# Editing a minibinder against a YokE-like PH domain

A phenylalanine on a loop at the end of a β-strand is the landmark of this site. It belongs to the target, a YokE-like PH domain-containing protein from unclassified Candidatus Saccharibacteria, and the sequence shown may be one domain of that protein.

Target: MDKGTEKLYDVAIKAHDILFSANTVFPFTLFPNTITIDREKVTIVHRPFFRMAKIVSVRIHDLLNVESDVGPFFGTLHLTSRYFLNNPESINFLWRSETAKAQRLLQGYIIAQHEKVNCSNIPKDELIVLLDDLGRGASD

Starting binder, 72 residues: NVYEKDGYREIWIVEASLEENIKEFKELAERLLKAAGGSKKLREFAKEIIEYNLQQHIKIWKEYEKFVKEHQ

Here is the predicted structure of the unmutated complex.
Amino acid sequence: MDKGTEKLYDVAIKAHDILFSANTVFPFTLFPNTITIDREKVTIVHRPFFRMAKIVSVRIHDLLNVESDVGPFFGTLHLTSRYFLNNPESINFLWRSETAKAQRLLQGYIIAQHEKVNCSNIPKDELIVLLDDLGRGASD
Amino acid sequence: NVYEKDGYREIWIVEASLEENIKEFKELAERLLKAAGGSKKLREFAKEIIEYNLQQHIKIWKEYEKFVKEHQ
Repeated sequence: MDKGTEKLYDVAIKAHDILFSANTVFPFTLFPNTITIDREKVTIVHRPFFRMAKIVSVRIHDLLNVESDVGPFFGTLHLTSRYFLNNPESINFLWRSETAKAQRLLQGYIIAQHEKVNCSNIPKDELIVLLDDLGRGASD
Repeated sequence: NVYEKDGYREIWIVEASLEENIKEFKELAERLLKAAGGSKKLREFAKEIIEYNLQQHIKIWKEYEKFVKEHQ
């Protein structure tokens, strides 16, 4: 049921500061798939059918790697964590710029976590800039 | 169905059979083909999108079946 899925997703989003959110591009995905990054986790919603959804959430500190595969207009983001080493979580047909930004933010988080930087007291807008800058240092 | 392990959460919301979901998907596909109109090029492009999406969605359905089997 669409309302039940949206309500659960809305509650999860409103519980945390959201740094980034993007939907996949119609008509290349006929239903929107969504990636959301907040201070604590990455959430991917897959909607393969009207009455079917898969919602996956991974804590950022459990995230091992983030990779992107970008073409001239679109990109695919691949997430690797200790929980899905054999089946990386992927989201395809984001705009190229959205793919790159999501990758930079997540890569920035991985770097900050490795360096044991406390991000919890950094204001949202400043945190986005800092993570983006950190992620550029690790990627092209 | 819900699976949670430490910092990982996986939720499946499935309210119809595969057959019912495919039927509804095909109704949407017909709307996309209708929007392509009389252009043969646009219709072929739409068909490629529809087929790709259906194949990916069936793969996700198979993941759901495996998820249910593993968590019985």

That phenylalanine is the target's F49, and both binder helices touch it. The binder's second strand pairs with the target's backbone from R51 to R59, while its helices also cover a second target loop, P27 to F31. The structures are models, and every effect on binding described here comes from calculation rather than experiment.

Each design edits the binder and is compared with the baseline, the best design so far.

## L18M+I22R

L18M+I22R is predicted to weaken binding. Both original side chains, on helix 1, rest against target F49, and neither replacement keeps a steady contact. The ring probably prefers compact, branched hydrocarbon to flexible or charged neighbors. The starting design remains the baseline.

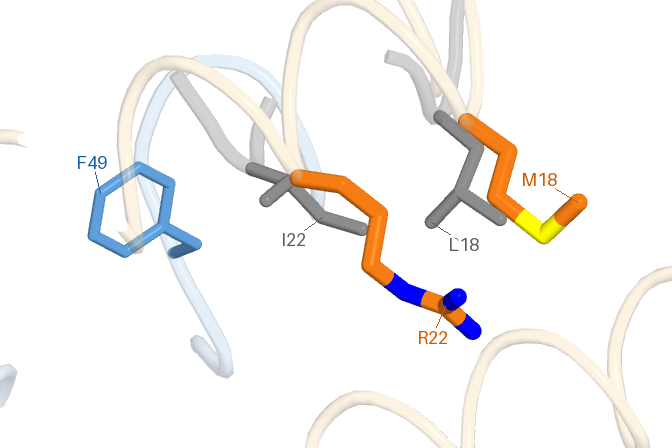
L18M+I22R beside target F49, with old side chains in gray, new ones in orange and target residues in blue. Dashes in these pictures mark polar contacts in a single prediction; the text counts only contacts that most of the models share.

## N21L+I49L

With N21L+I49L, predicted affinity hardly moves, and neither edit is kept. On helix 1, leucine 21 extends the asparagine's contact with target F49 to R51 and M52. On helix 2, leucine 49 holds target F28 but lets go of P27. Gains and losses may cancel.

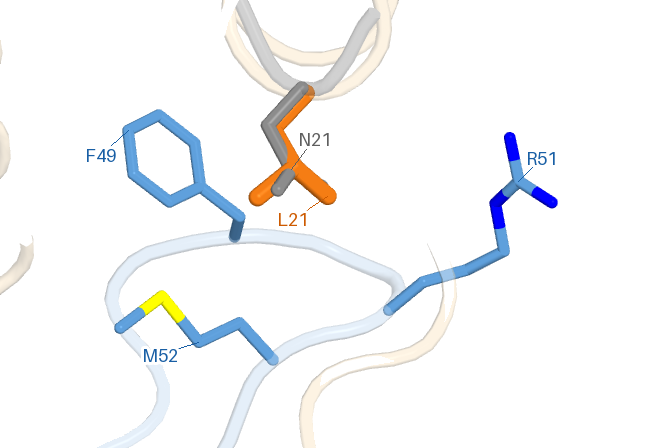
N21L with target F49, R51 and M52.

## K5R+W61K

K5R+W61K is computed to be strongly unfavorable and is dropped. In the first strand, arginine lies against target Y83 just as lysine did. On helix 2, however, W61 covered target M52, and lysine finds no lasting partner. Losing a broad nonpolar surface against the methionine is the likelier cause.

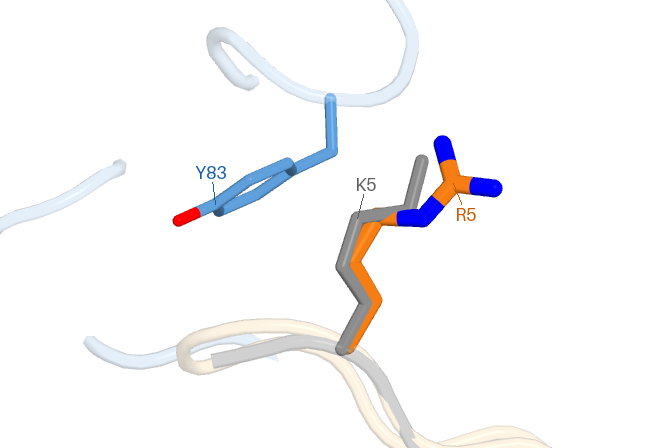
K5R beside target Y83.

## K5M+L28V

The pair K5M+L28V is predicted to be tolerated, without displacing the baseline. Methionine still meets target Y83, suggesting that this contact needs no positive charge. The smaller valine on helix 1 still reaches target L30 and F31.

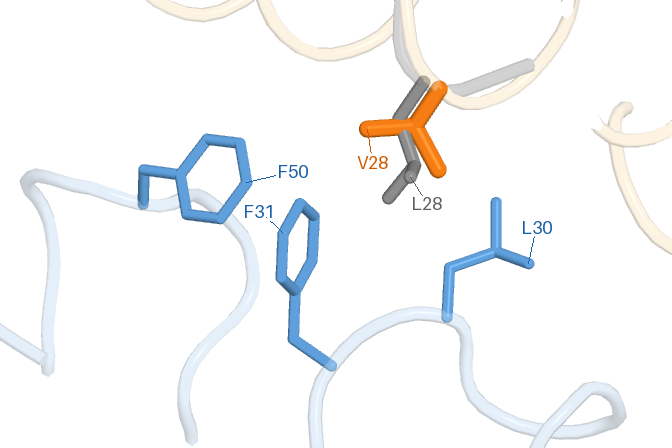
L28V with target L30, F31 and F50.

## F25L+N53Q

F25L+N53Q is expected to reduce affinity, so the baseline stands. On helix 1, F25 bridges target L30 and F49, whereas leucine reaches only F49, and the binder's L18 and I22 also slip off that ring. Glutamine on helix 2 preserves the asparagine's hydrogen bond to the backbone of target F28. The visible damage therefore centers on position 25, although the longer amide may contribute.

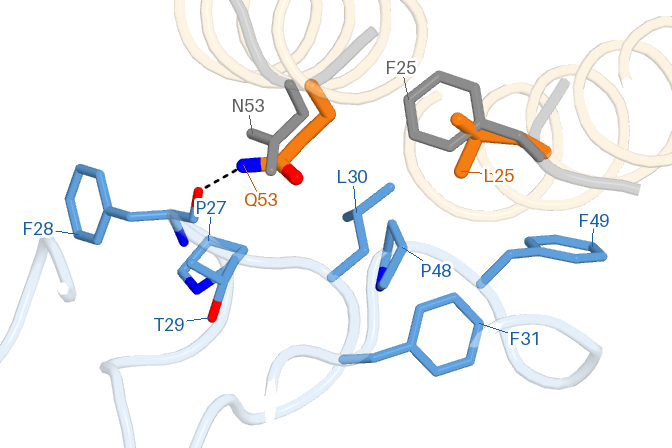
F25L+N53Q among target P27 to F31, P48 and F49.

## Y8V+V14P

These two strand edits, Y8V+V14P, are expected to hurt and are left behind. Valine 8 retains the tyrosine's contacts with target V58, Y83 and F84 but loses V56. Proline 14 only grazes target M52, where valine sat firmly, and the salt bridge from binder E20 to target R51 disappears. Proline may also distort the paired strand.

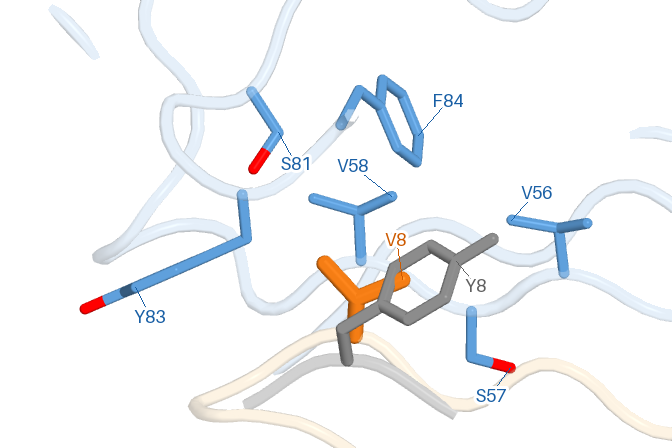
Y8V with target V56, S57, V58, S81, Y83 and F84.

## N21Q+N53D

Binding is predicted to weaken with N21Q+N53D, which is not kept. Glutamine 21 stays against target F49. Aspartate 53 gives up the hydrogen bond to the target's F28 backbone and merely brushes that loop. Asparagine can donate a hydrogen bond to a backbone carbonyl and aspartate cannot, which plausibly explains the loss.

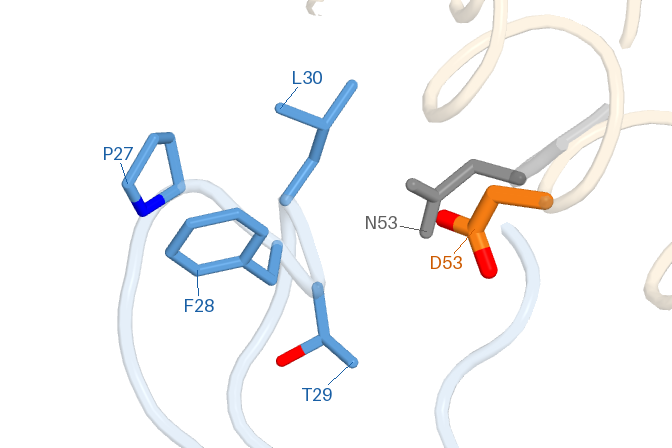
N53D beside target P27, F28, T29 and L30.

## F25Y+Q55K

F25Y+Q55K is expected to enhance affinity and becomes the baseline. Tyrosine keeps an aromatic bridge between target L30 and F49, while position 55, on helix 2, has no regular target partner before or after. Elsewhere, binder L32 gains target F26 and binder L54 gains F49, but contacts with target P27, L30 and F93 are lost. These shifts do not clearly explain the gain.

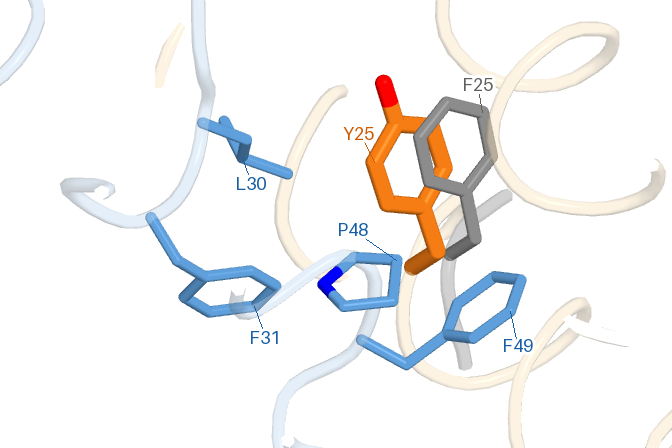
F25Y with target L30, F31, P48 and F49.

## G7D+A29M

G7D+A29M is computed to be neutral, leaving the baseline unchanged. In the loop before strand 2, glycine's backbone hydrogen bonds to target R59 and D62 give way to an aspartate lying against Y83, perhaps an even trade. Position 29, on helix 1, only skims target L30 with either side chain.

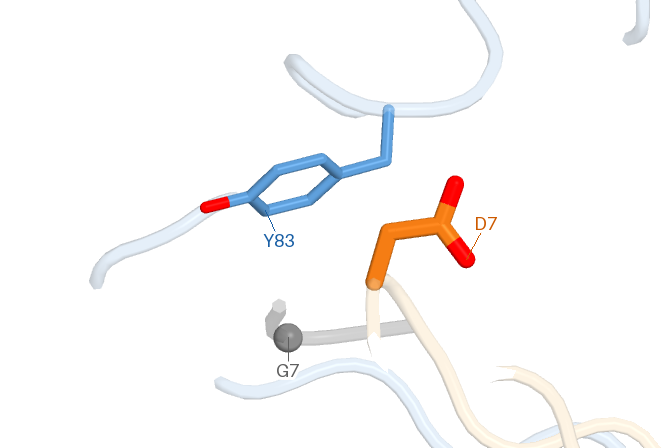
G7D near target Y83, with the old binder laid onto the new pose.

## W61I+Y64I

W61I+Y64I is predicted to be severely damaging and is discarded. Both helix 2 aromatics covered target M52. With isoleucines, the binder cannot be placed reliably, so its new contacts are unknown. Hydrophobicity alone seems insufficient here, and ring size may matter.

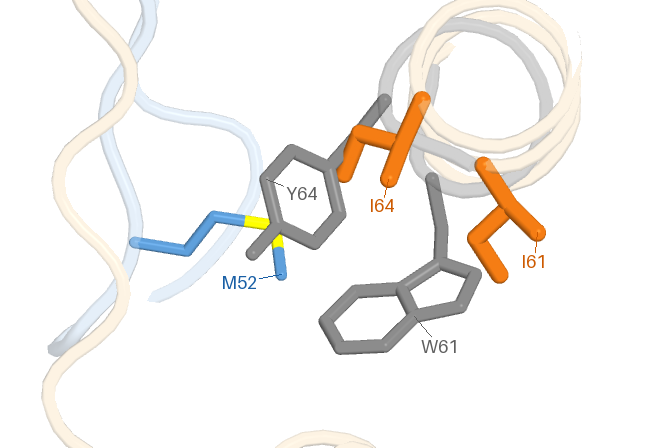
W61I+Y64I near target M52.

## I13W+A16K

The edits I13W+A16K are computed to be unfavorable and go no further. Tryptophan maintains the strand's backbone hydrogen bond to target A53 and adds packing there. In the following loop, lysine touches target R51 as alanine did, but brings a positive charge close to it. The salt bridges to R51 from binder E20 and E24 vanish, although E15 forms one. Electrostatic disruption is a reasonable suspect.

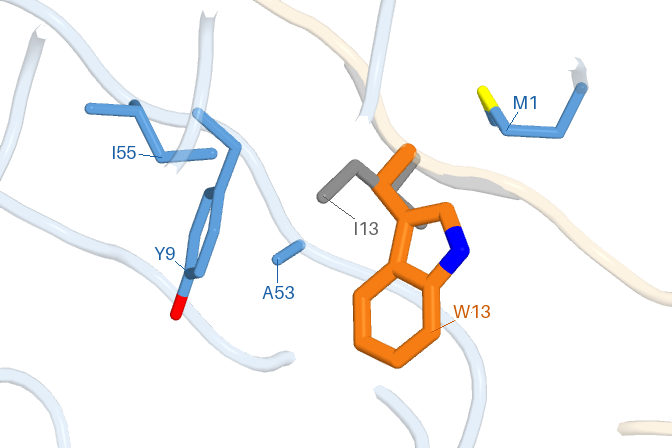
I13W with target M1, Y9, A53 and I55.

## K5L+A29G

No real change in affinity is predicted for K5L+A29G, and the baseline holds. Leucine is another side chain that can lean on target Y83. Glycine, like alanine, has only a marginal contact with target L30, so little is at stake there.

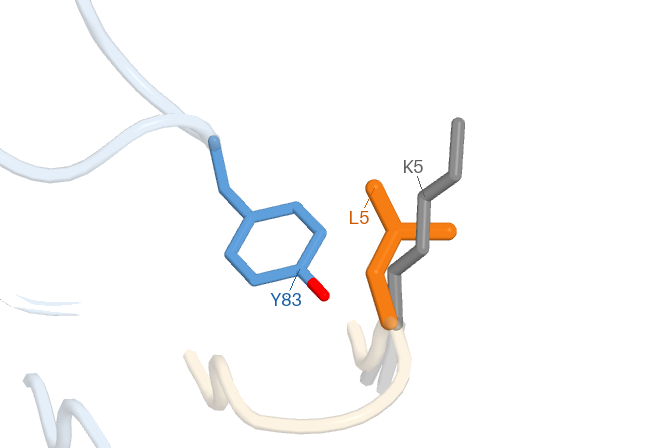
K5L beside target Y83.

## A46L+E63L

A46L+E63L, both on helix 2, is predicted to be tolerated but is not adopted. Leucine 46 turns a glancing contact with target P27 into proper packing, while leucine 63 forfeits the salt bridge to target K54. Either these effects offset each other or both are minor.

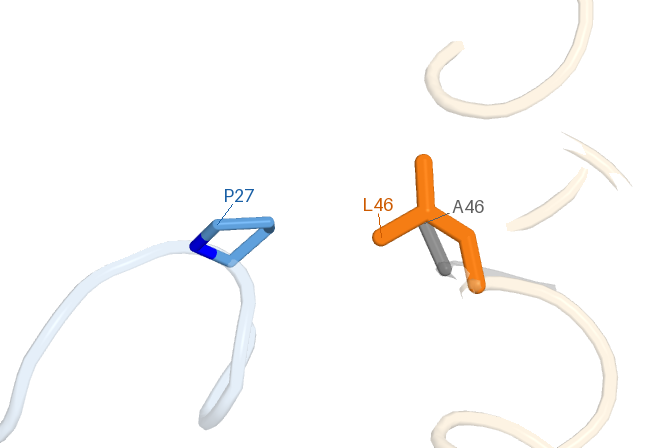
A46L beside target P27.

## E10K+W61V

Affinity is expected to fall with E10K+W61V, so neither edit stays. On strand 2, lysine keeps the glutamate's contact with target K54 and adds V56, but puts two positive charges together. Valine 61 still touches target M52 and also reaches F49, though it offers less surface than tryptophan. Either repulsion or thinner packing could be responsible.

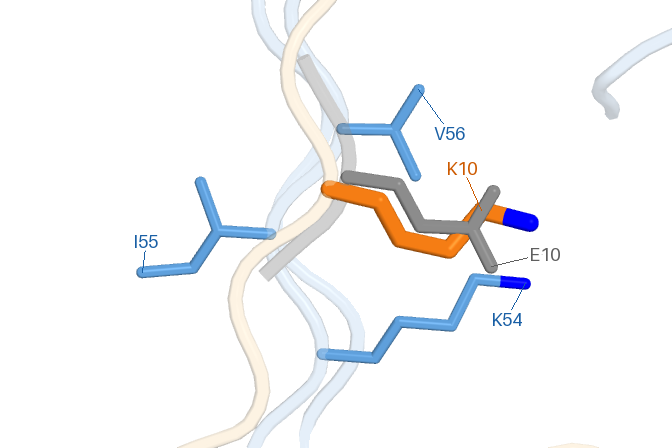
E10K with target K54, I55 and V56.

## E15L+L28K

E15L+L28K is expected to hurt badly and is set aside. E15, just past strand 2, lay against target R51 and hydrogen-bonded to its backbone, while L28 sat against target L30 and F31. The variant has no dependable modelled placement. A charge in that oily patch is a plausible cause, but losing the acid beside R51 may matter too.

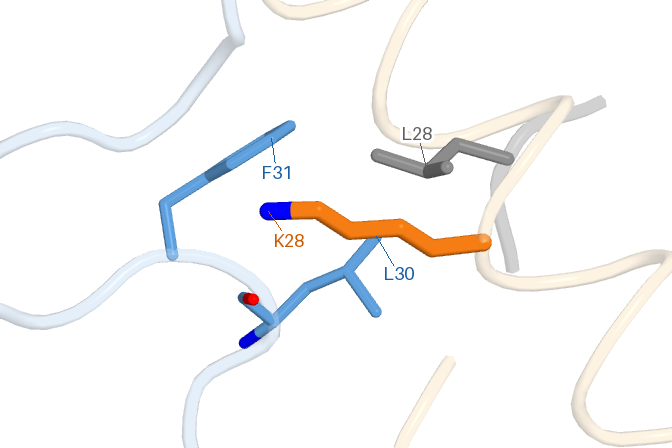
L28K near target L30 and F31, with the variant laid onto the earlier design's pose.

## L28V+H57S

L28V+H57S is predicted to strengthen binding, and both edits enter the baseline. Valine keeps target L30 and F31. Serine, on helix 2, preserves the histidine's hydrogen bond to the backbone of target P48 and its packing with P48 and F49. The binder's strand also picks up target T5 and A12. An earlier pair containing L28V was neutral, which hints that the smaller hydrogen-bond donor helps, though serine is never tested alone.

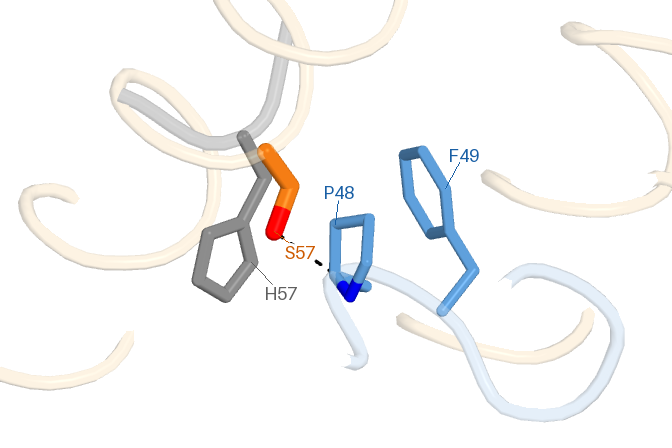
H57S with target P48 and F49.

## E24M+S57P

E24M+S57P is computed to be unfavorable, and the baseline is retained. On helix 1, methionine exchanges a salt bridge with target R51 for packing on F50. Proline still touches target P48 and F49 but cannot donate the hydrogen bond, and it may bend helix 2. Either lost polar contact could account for the decline.

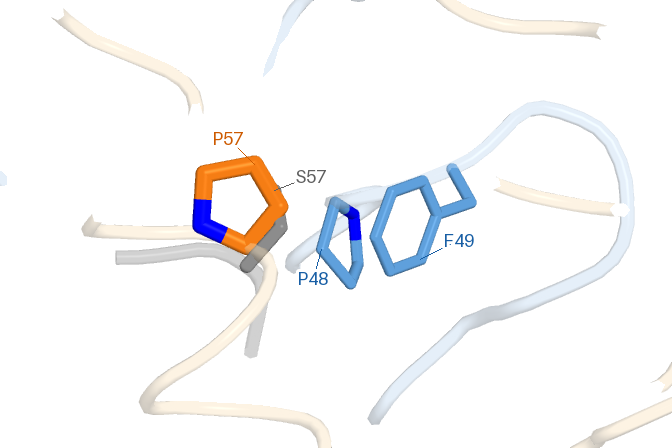
S57P with target P48 and F49.

## G7E+Y25F

G7E+Y25F is predicted to be advantageous and becomes the baseline. Glutamate keeps the glycine's backbone hydrogen bond to target R59, forms a salt bridge with R82, and both packs and hydrogen-bonds with Y83. It also approaches the like-charged target D62. Its extra length may supply what aspartate lacked. The restored F25 still spans target L30 and F49, and binder N53 gains contacts with T29 and L30, so the glutamate cannot take sole credit.

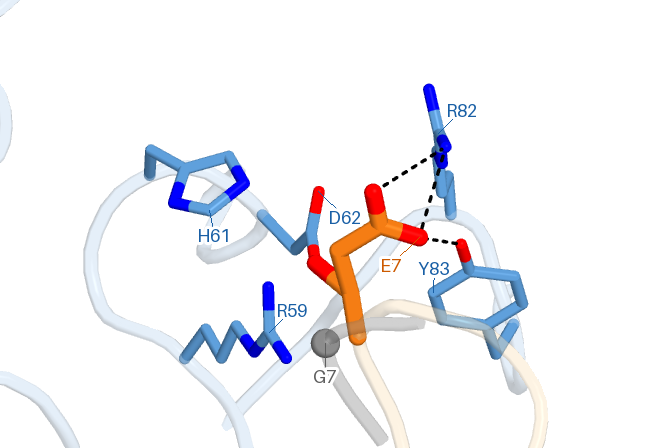
G7E with target R59, H61, D62, R82 and Y83.

## The resulting binder

The best design carries G7E+L28V+Q55K+H57S, with position 25 back to phenylalanine. It is predicted to bind far more strongly than the starting design, and its interface is modelled with confidence.

Final binder: NVYEKDEYREIWIVEASLEENIKEFKEVAERLLKAAGGSKKLREFAKEIIEYNLKQSIKIWKEYEKFVKEHQ

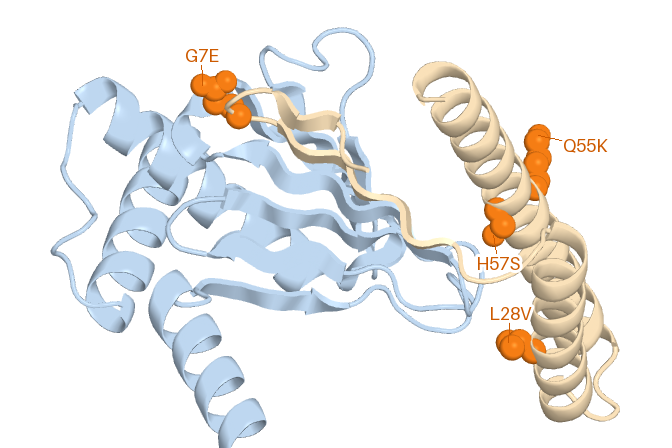
The final complex, with the target in pale blue, the binder in pale orange and side chains that differ from the start as orange spheres.

## What this target wants

The predictions favor an intact binder strand paired with target R51 to R59, flanked by nonpolar packing. That means branched hydrophobics at binder positions 18 and 22 against F49, an aromatic at 25 between the target loops, and leucine or valine at 28. Large rings suit positions 8, 61 and 64. Every design that replaces W61, over target M52, is predicted to lose affinity.

The favored polar residues are asparagine at 53 and serine at 57, which bond to the target's loop backbones, and glutamates at 7, 20 and 24, which face its arginines. Positions 5 and 29 appear permissive.

The predictions argue against positive charges near target R51 and K54, charges in the nonpolar patches, aspartate at 53, and proline at 14 or 57. Because the edits come in pairs, these preferences for individual positions remain inferences.